Substitutions in a nanobody against an ACB domain-containing protein

The starting design is a 124-residue nanobody that sits across helices and neighbouring loops of its target, an ACB domain-containing protein, possibly represented here by one domain. Every structure and change in binding below is computed, not measured.

Target sequence: MPSAEFEEKAKAVSNLKTRPDDDALLKLYGLYKQATVGDNNTDKPGMFDLKGKYKWQAWKDLEGTSQEDAEQQYIAFATELIEKDN

Starting design: QLQLVESGGGLVQAGGSLRLSCTASGRIDDGGWFRQGPGKEREFVASIDDIIGYKYYADSVKGRFTISRDNAKNTLYLQMNSLKSEDTAVYYCAKGGDTGFFSPLPSESDMDVWGKGTRVTVSS

Here is the predicted structure of the unmutated complex.
Amino acid sequence: MPSAEFEEKAKAVSNLKTRPDDDALLKLYGLYKQATVGDNNTDKPGMFDLKGKYKWQAWKDLEGTSQEDAEQQYIAFATELIEKDN
Amino acid sequence: QLQLVESGGGLVQAGGSLRLSCTASGRIDDGGWFRQGPGKEREFVASIDDIIGYKYYADSVKGRFTISRDNAKNTLYLQMNSLKSEDTAVYYCAKGGDTGFFSPLPSESDMDVWGKGTRVTVSS
Repeated sequence: MPSAEFEEKAKAVSNLKTRPDDDALLKLYGLYKQATVGDNNTDKPGMFDLKGKYKWQAWKDLEGTSQEDAEQQYIAFATELIEKDN
Repeated sequence: QLQLVESGGGLVQAGGSLRLSCTASGRIDDGGWFRQGPGKEREFVASIDDIIGYKYYADSVKGRFTISRDNAKNTLYLQMNSLKSEDTAVYYCAKGGDTGFFSPLPSESDMDVWGKGTRVTVSS
């Protein structure tokens, strides 16, 4: 179950003054899904769903990472982005 | 197939608040609010993305309006505070297509599905 700190960081990154670049958004997404759900066991999206394909892959690339480890990685990365947003 | 229904519009005094809701018949991924004032073209108000829930606001509403989403209810919200007469418009809910990922600010042309609108009138 995600910690209060995890939830706080998730809220903060969704409200940053400057939009993170696409790679940062995908990393946040993948870590969020790995932390909250675990390994990606869903079918890969079709070729016409470009955003879905990138989101799916960002999560799939974390296969084998424990939910606890993914949560800590999320918090660390989100904190870095929040500090940089000034 | 997807239908979007806005509600919550009405008459409100300047300085007041309203909360608009947009209920969908299915999942809203990327969502947004647009508005069209009298004699004006429809303009972007706010959006929320389907990656991390990152929120965008038009400069004219920043600090006063807040977009949010409740995925369990397939509902998009727009909380409007400190309303001004310039906010008088028909407000439209819209669902974005698959193109918004690489566009930092969603445009009207990025939207696949539109609601019928809800009228907001701000009296002075």

Residues are numbered sequentially along each chain, not by an antibody scheme. Binder Ile51 and Ile52 rest on a hydrophobic patch around target Leu25, while binder Tyr54 lies along the target loop from Leu16 to Pro20. Binder Asp30 and Asp50 form salt bridges with target Lys51 and Lys55 respectively, and binder Phe101 and Phe102 add aromatic packing. Each trial modifies the current lead, the best design so far, and is compared with it.

1. Might changing aspartate 98 to threonine and phenylalanine 102 to histidine be expected to weaken binding? Result: Yes, poorer binding is expected. Thr98 replaces a negative charge near target Asp49 and makes a backbone hydrogen bond with target Lys51. His102 hydrogen-bonds to target Asp22 but gives up packing against target Asp22, Leu50 and Tyr54. Neither substitution can be blamed alone.

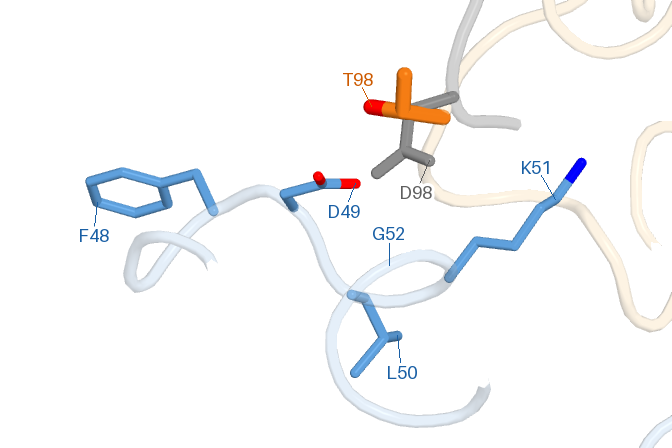
Aspartate 98 (gray, old) to threonine (orange, new), with target Phe48 through Gly52 in blue. In every panel, a dashed line is a polar contact in that particular model; the text follows the consensus of the predictions, so the two can differ.

2. What are isoleucine 52 to valine, lysine 55 to histidine and phenylalanine 102 to histidine likely to do to binding? Result: Likely diminish it greatly. The variant cannot be placed reliably, so its contacts are unknown. In the current lead, Ile52 fits against target Val13, Leu25, Leu28 and Tyr29, and binder Lys55 hydrogen-bonds to target Ser14. The shorter valine may underfill that hydrophobic patch.

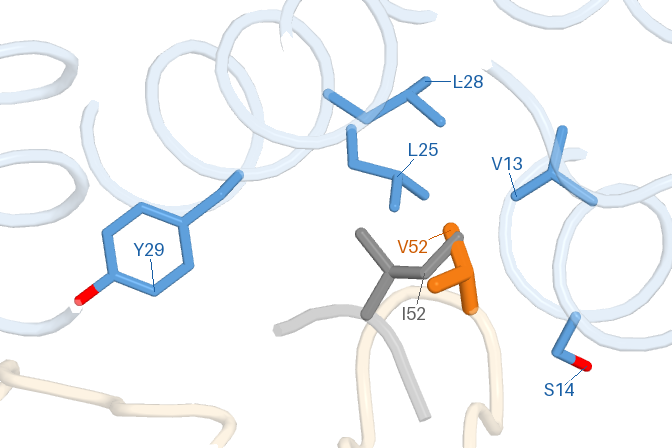
Isoleucine 52 to valine, beside target Val13, Leu25, Leu28 and Tyr29.

3. How would you characterise the outcome of isoleucine 51 to phenylalanine, glycine 53 to serine and tyrosine 54 to methionine? Result: Severely impaired predicted binding, with no dependable pose. Binder Tyr54 ordinarily packs along the target loop and hydrogen-bonds to the backbone of its Leu16 and Arg19. Methionine has neither ring nor hydroxyl, a plausible cost, though added bulk near target Leu25 and Ser14 could also matter.

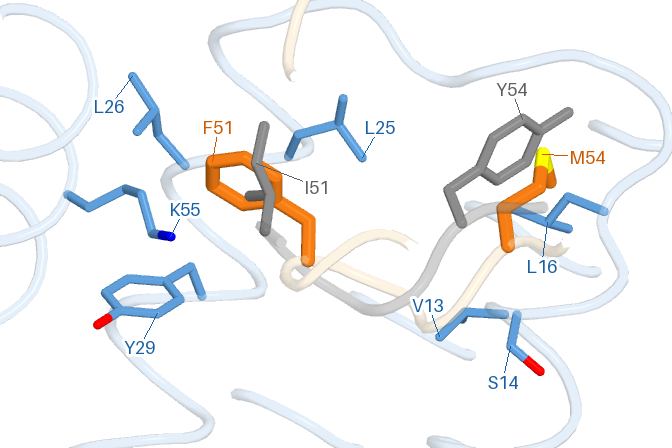
Tyrosine 54 to methionine and isoleucine 51 to phenylalanine, near target Ser14, Leu16 and Leu25.

4. Would you keep or drop a variant with aspartate 30 to threonine, aspartate 98 to threonine and phenylalanine 101 to tyrosine? Result: Drop it; predicted binding suffers badly, and its placement is uncertain. Neutral threonine cannot reproduce the salt bridge from binder Asp30 to target Lys51, and tyrosine adds a polar hydroxyl to a ring that meets target Leu26 and Lys51. Either might contribute.

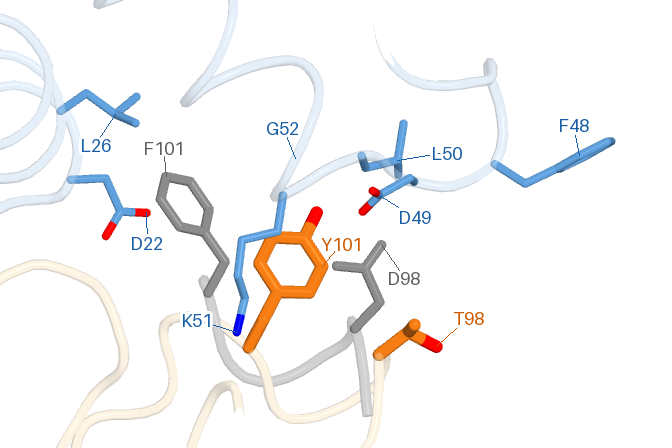
Phenylalanine 101 to tyrosine and aspartate 98 to threonine, near target Leu26, Asp49 and Lys51.

5. Might a variant with aspartate 98 to arginine, phenylalanine 102 to threonine and proline 104 to arginine bind more poorly? Result: No; it is predicted to bind better and becomes the current lead. Arg98 only grazes target Lys51, Thr102 loses the ring's packing, and Arg104 has no stable partner, so the new contacts explain little. Removing repulsion from target Asp49 may help, although trial 1 shows that this does not guarantee a gain.

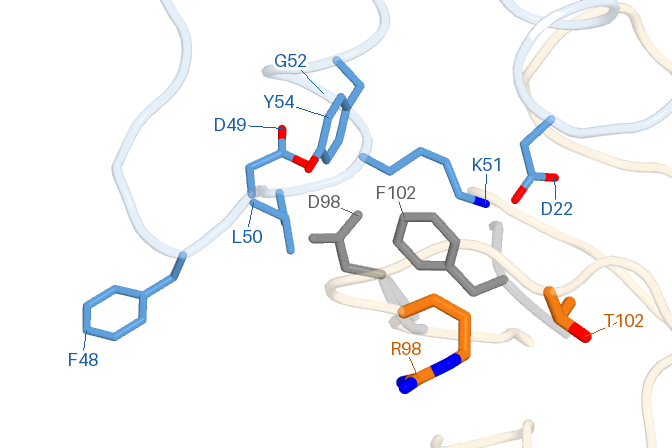
Aspartate 98 to arginine and phenylalanine 102 to threonine, near target Asp22, Asp49 and Lys51.

6. What are arginine 27 to glutamine, phenylalanine 101 to glutamine and serine 103 to glutamine likely to do? Result: Likely diminish binding. Binder Phe101 lies against target Asp22, Leu26, Lys51 and Tyr54, whereas Gln101 merely brushes Asp22, suggesting that this surface favors a large ring. Binder position 103 stays peripheral. Gln27 removes a positive charge near target Lys55, yet binder Asp50 loses its salt bridge to that lysine.

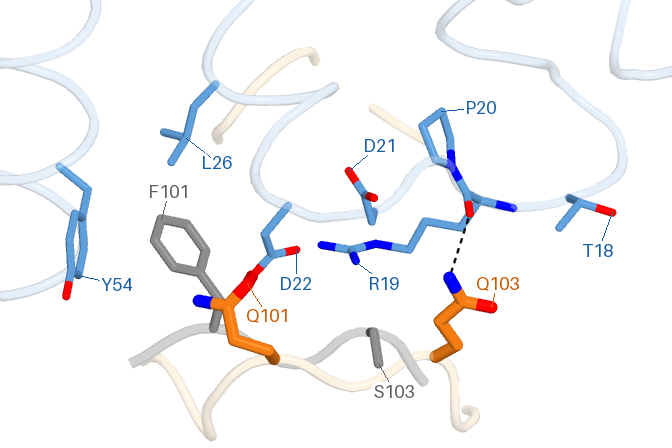
Phenylalanine 101 and serine 103 to glutamine, near target Arg19, Asp22 and Leu26.

7. How would you describe binding after changing aspartate 30 to phenylalanine, isoleucine 52 to arginine and tyrosine 54 to asparagine? Result: Greatly impaired in the prediction, which settles on no convincing arrangement. The substitutions remove a charged partner of target Lys51, put a charge where the hydrophobic patch is met, and take the ring away from the target loop. Each is plausibly harmful.

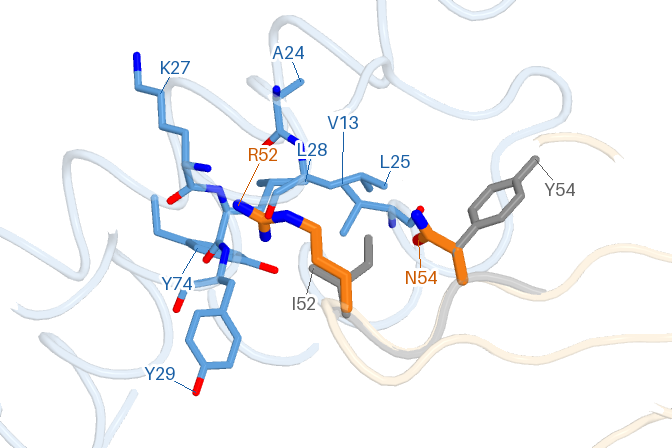
Tyrosine 54 to asparagine and isoleucine 52 to arginine, overlaid on the earlier pose near target Val13, Leu25 and Tyr29.

8. Would you keep or drop arginine 98 to asparagine, threonine 102 to phenylalanine and leucine 105 to lysine? Result: Keep them; predicted binding improves, making this the current lead. Asn98 hydrogen-bonds to target Asp49, and the restored Phe102 has a backbone hydrogen bond with target Arg19. These replace glancing contacts and may explain the gain. Binder position 105 has no lasting target contact before or after.

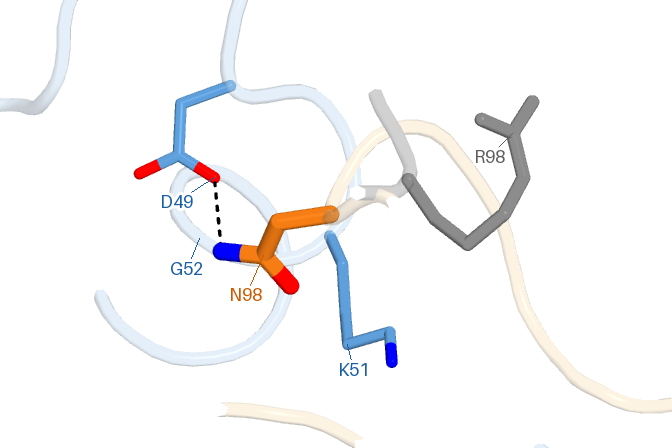
Arginine 98 to asparagine, with the old binder overlaid on the new pose near target Asp49, Lys51 and Gly52.

9. Might aspartate 50 to serine, tyrosine 54 to isoleucine and asparagine 98 to aspartate weaken binding? Result: Yes, far poorer binding is expected, and no trustworthy pose emerges. Serine cannot form a salt bridge with target Lys55, isoleucine offers the target loop no hydroxyl, and aspartate may revive the repulsion from target Asp49.

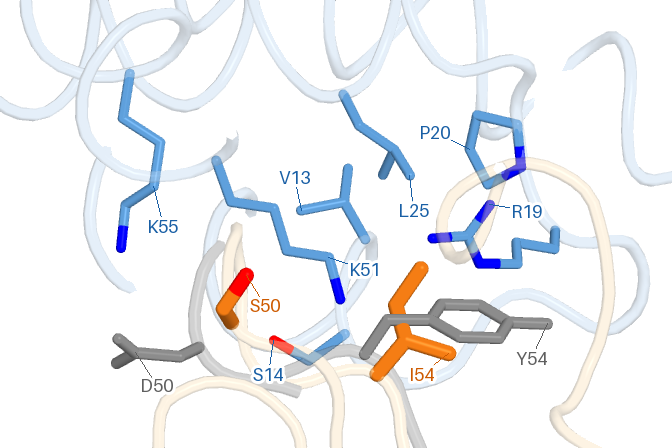
Tyrosine 54 to isoleucine and aspartate 50 to serine, near target Arg19, Pro20 and Lys55.

10. What are aspartate 50 to glutamate, isoleucine 51 to phenylalanine and isoleucine 52 to valine likely to do to binding? Result: Likely diminish it, despite several added contacts. Glu50 forms salt bridges with target Lys51 and Lys55, and Phe51 meets target Leu25, Leu26 and Lys55. Val52, however, holds target Leu25 and Leu28 while losing Val13 and Tyr29. Filling that patch may matter more than adding contacts around it.

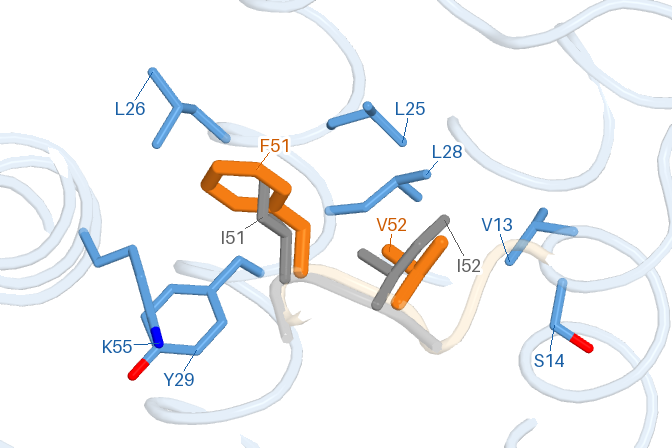
Isoleucine 52 to valine and isoleucine 51 to phenylalanine, near target Val13, Leu25 and Tyr29.

11. How would you characterise the outcome of isoleucine 52 to glycine and phenylalanine 101 to isoleucine? Result: Sharply impaired predicted binding, with the nanobody's position unresolved. Glycine leaves no side chain to cover the hydrophobic patch, and isoleucine replaces the broad ring beside target Leu26 and Tyr54. Lost packing is a reasonable explanation.

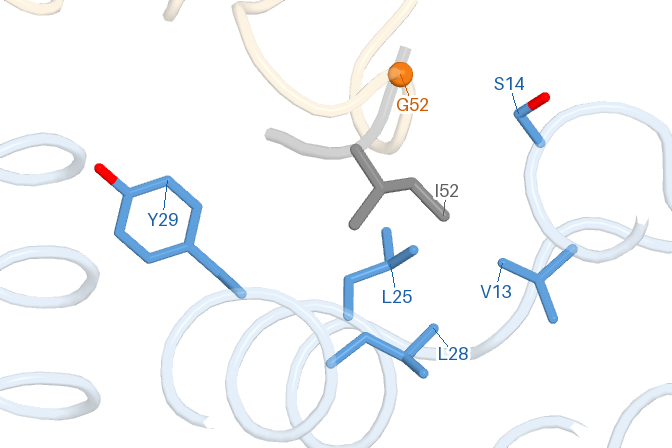
Isoleucine 52 to glycine, beside target Val13, Leu25, Leu28 and Tyr29.

12. Would you keep or drop a binder with aspartate 49 to glutamate, phenylalanine 101 to methionine and phenylalanine 102 to proline? Result: Drop it; modelled binding suffers. Met101 retains target Asp22 and Leu26 but loses target Lys51 and Tyr54, which may be the main cost. Pro102 preserves the backbone bond with target Arg19, and Glu49 gives up only a faint contact with target Leu25. Extra packing by binder Ile51 evidently does not compensate.

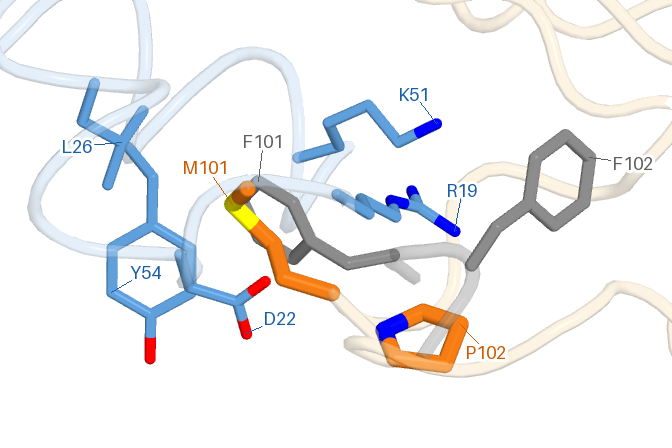
Phenylalanine 101 to methionine and phenylalanine 102 to proline, near target Arg19, Leu26 and Tyr54.

13. Might a variant with isoleucine 52 to valine, tyrosine 54 to lysine and phenylalanine 102 to methionine bind more poorly? Result: Yes, much poorer binding is expected. Without a reliable pose, the cause is conjecture: valine offers the hydrophobic patch less surface, and lysine replaces the loop-binding ring with a positive charge that could repel target Arg19.

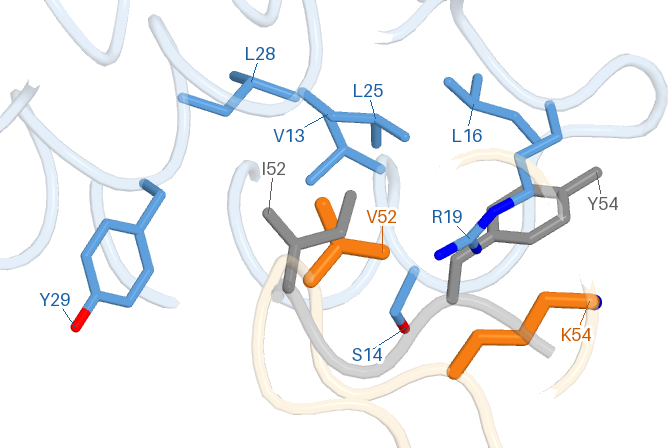
Tyrosine 54 to lysine and isoleucine 52 to valine, near target Leu16, Arg19 and Leu25.

14. What are tyrosine 54 to phenylalanine, threonine 99 to proline and phenylalanine 102 to arginine likely to do? Result: Likely diminish binding. Phe54 still packs along the loop but loses the hydrogen bonds to the backbone of target Leu16 and Arg19, suggesting that the hydroxyl matters. Its effect is not isolated, since Arg102 loses the backbone bond with target Arg19 and Pro99 sheds light contacts around target Leu50.

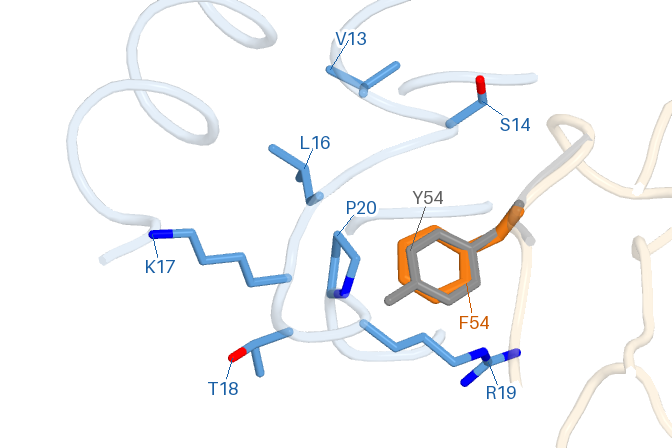
Tyrosine 54 to phenylalanine, beside target Ser14 and Leu16 through Pro20.

15. How would you describe binding after changing glycine 97 to arginine and phenylalanine 102 to methionine? Result: Improved predicted binding, so this becomes the current lead. Met102 keeps the backbone bond with target Arg19, and Arg97, like the glycine, only skims target Lys51. Binder Ile51 gains packing against target Tyr29, which may help, but contacts at the substituted positions do not explain the gain.

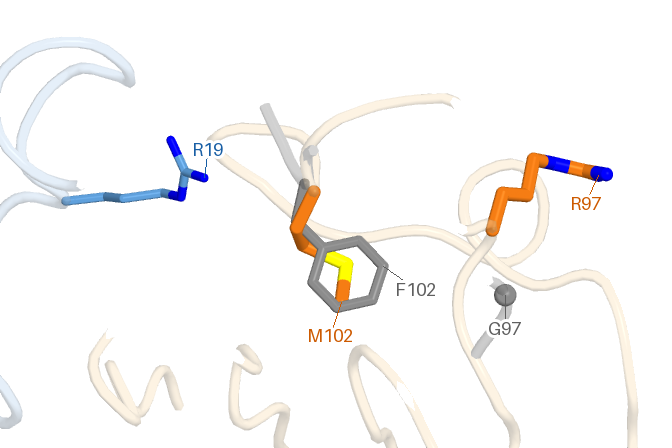
Phenylalanine 102 to methionine and glycine 97 to arginine, with target Arg19.

16. Would you keep or drop aspartate 29 to isoleucine, aspartate 30 to isoleucine and tyrosine 54 to methionine? Result: Drop them; predicted binding suffers greatly, leaving no credible pose. Binder Asp29 hardly meets target Lys51, but Asp30 forms a salt bridge with it. Binder Tyr54 in the current lead hydrogen-bonds to the backbone of target Leu16, Lys17 and Arg19. Removing both anchors probably contributes.

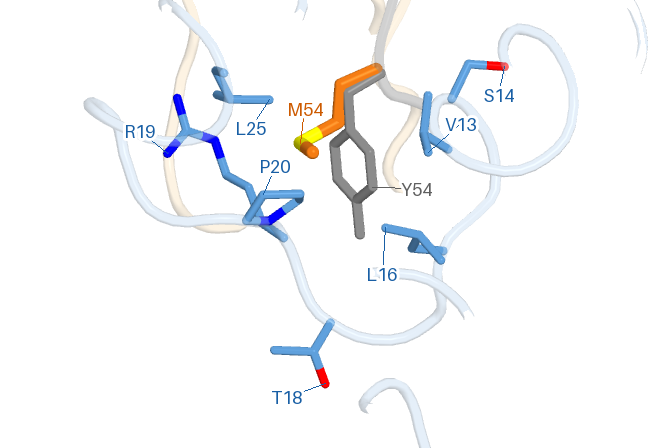
Tyrosine 54 to methionine, overlaid on the earlier pose near target Leu16, Arg19 and Pro20.

17. Might arginine 27 to glutamine, threonine 99 to lysine and arginine 104 to tryptophan weaken binding? Result: Yes, poorer binding is expected. Gln27 and Lys99 find no consistent partner, and Trp104 only brushes target Arg19. The clearer losses are indirect: binder Asp50's salt bridge with target Lys55 and binder Asn98's backbone bond with target Lys51. That bridge also disappears in trial 6, hinting that binder Arg27 supports it.

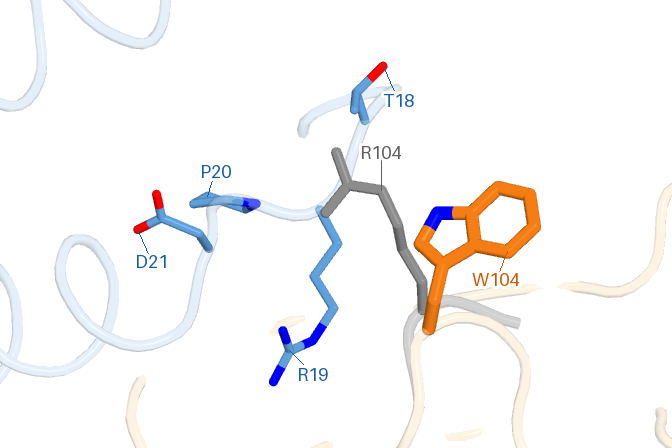
Arginine 104 to tryptophan, beside target Thr18 through Asp21.

The best design overall comes from trial 15 and builds on trials 5 and 8. It differs from the start at Arg97, Asn98, Met102, Arg104 and Lys105, and is predicted to bind far better, with a confidently modelled interface.

Final design: QLQLVESGGGLVQAGGSLRLSCTASGRIDDGGWFRQGPGKEREFVASIDDIIGYKYYADSVKGRFTISRDNAKNTLYLQMNSLKSEDTAVYYCAKGRNTGFMSRKPSESDMDVWGKGTRVTVSS

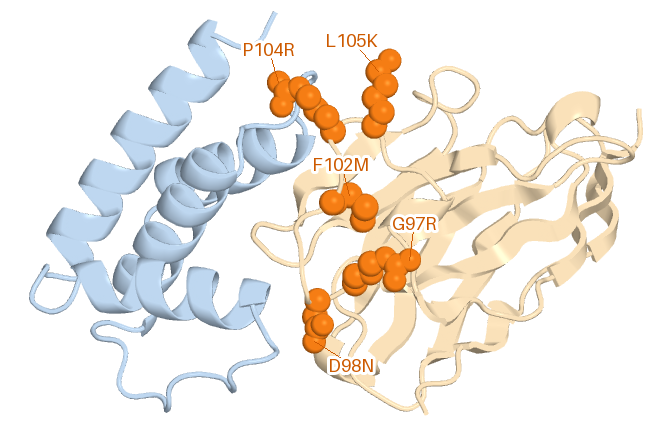
The final complex, with the target pale blue, the binder pale orange and side chains that differ from the start as orange spheres.

The predictions favor a binder with isoleucines at 51 and 52, the latter covering target Val13, Leu25, Leu28 and Tyr29. They favor tyrosine at 54, offering the target loop both a ring and a hydroxyl, beside binder Lys55, which hydrogen-bonds to target Ser14. Aspartates at 30 and 50 pair with target Lys51 and Lys55, and phenylalanine at 101 spans target Asp22, Leu26, Lys51 and Tyr54.

Binder positions 98 and 102 are more accommodating and contribute backbone hydrogen bonds in the final design, where neutral asparagine and methionine serve. Because every trial combines substitutions, these individual preferences remain inferences. On that basis, the predictions favor avoiding a smaller or charged residue at 52, replacement of the rings at 54 and 101, loss of the acids at 30 and 50, and a negative charge beside target Asp49.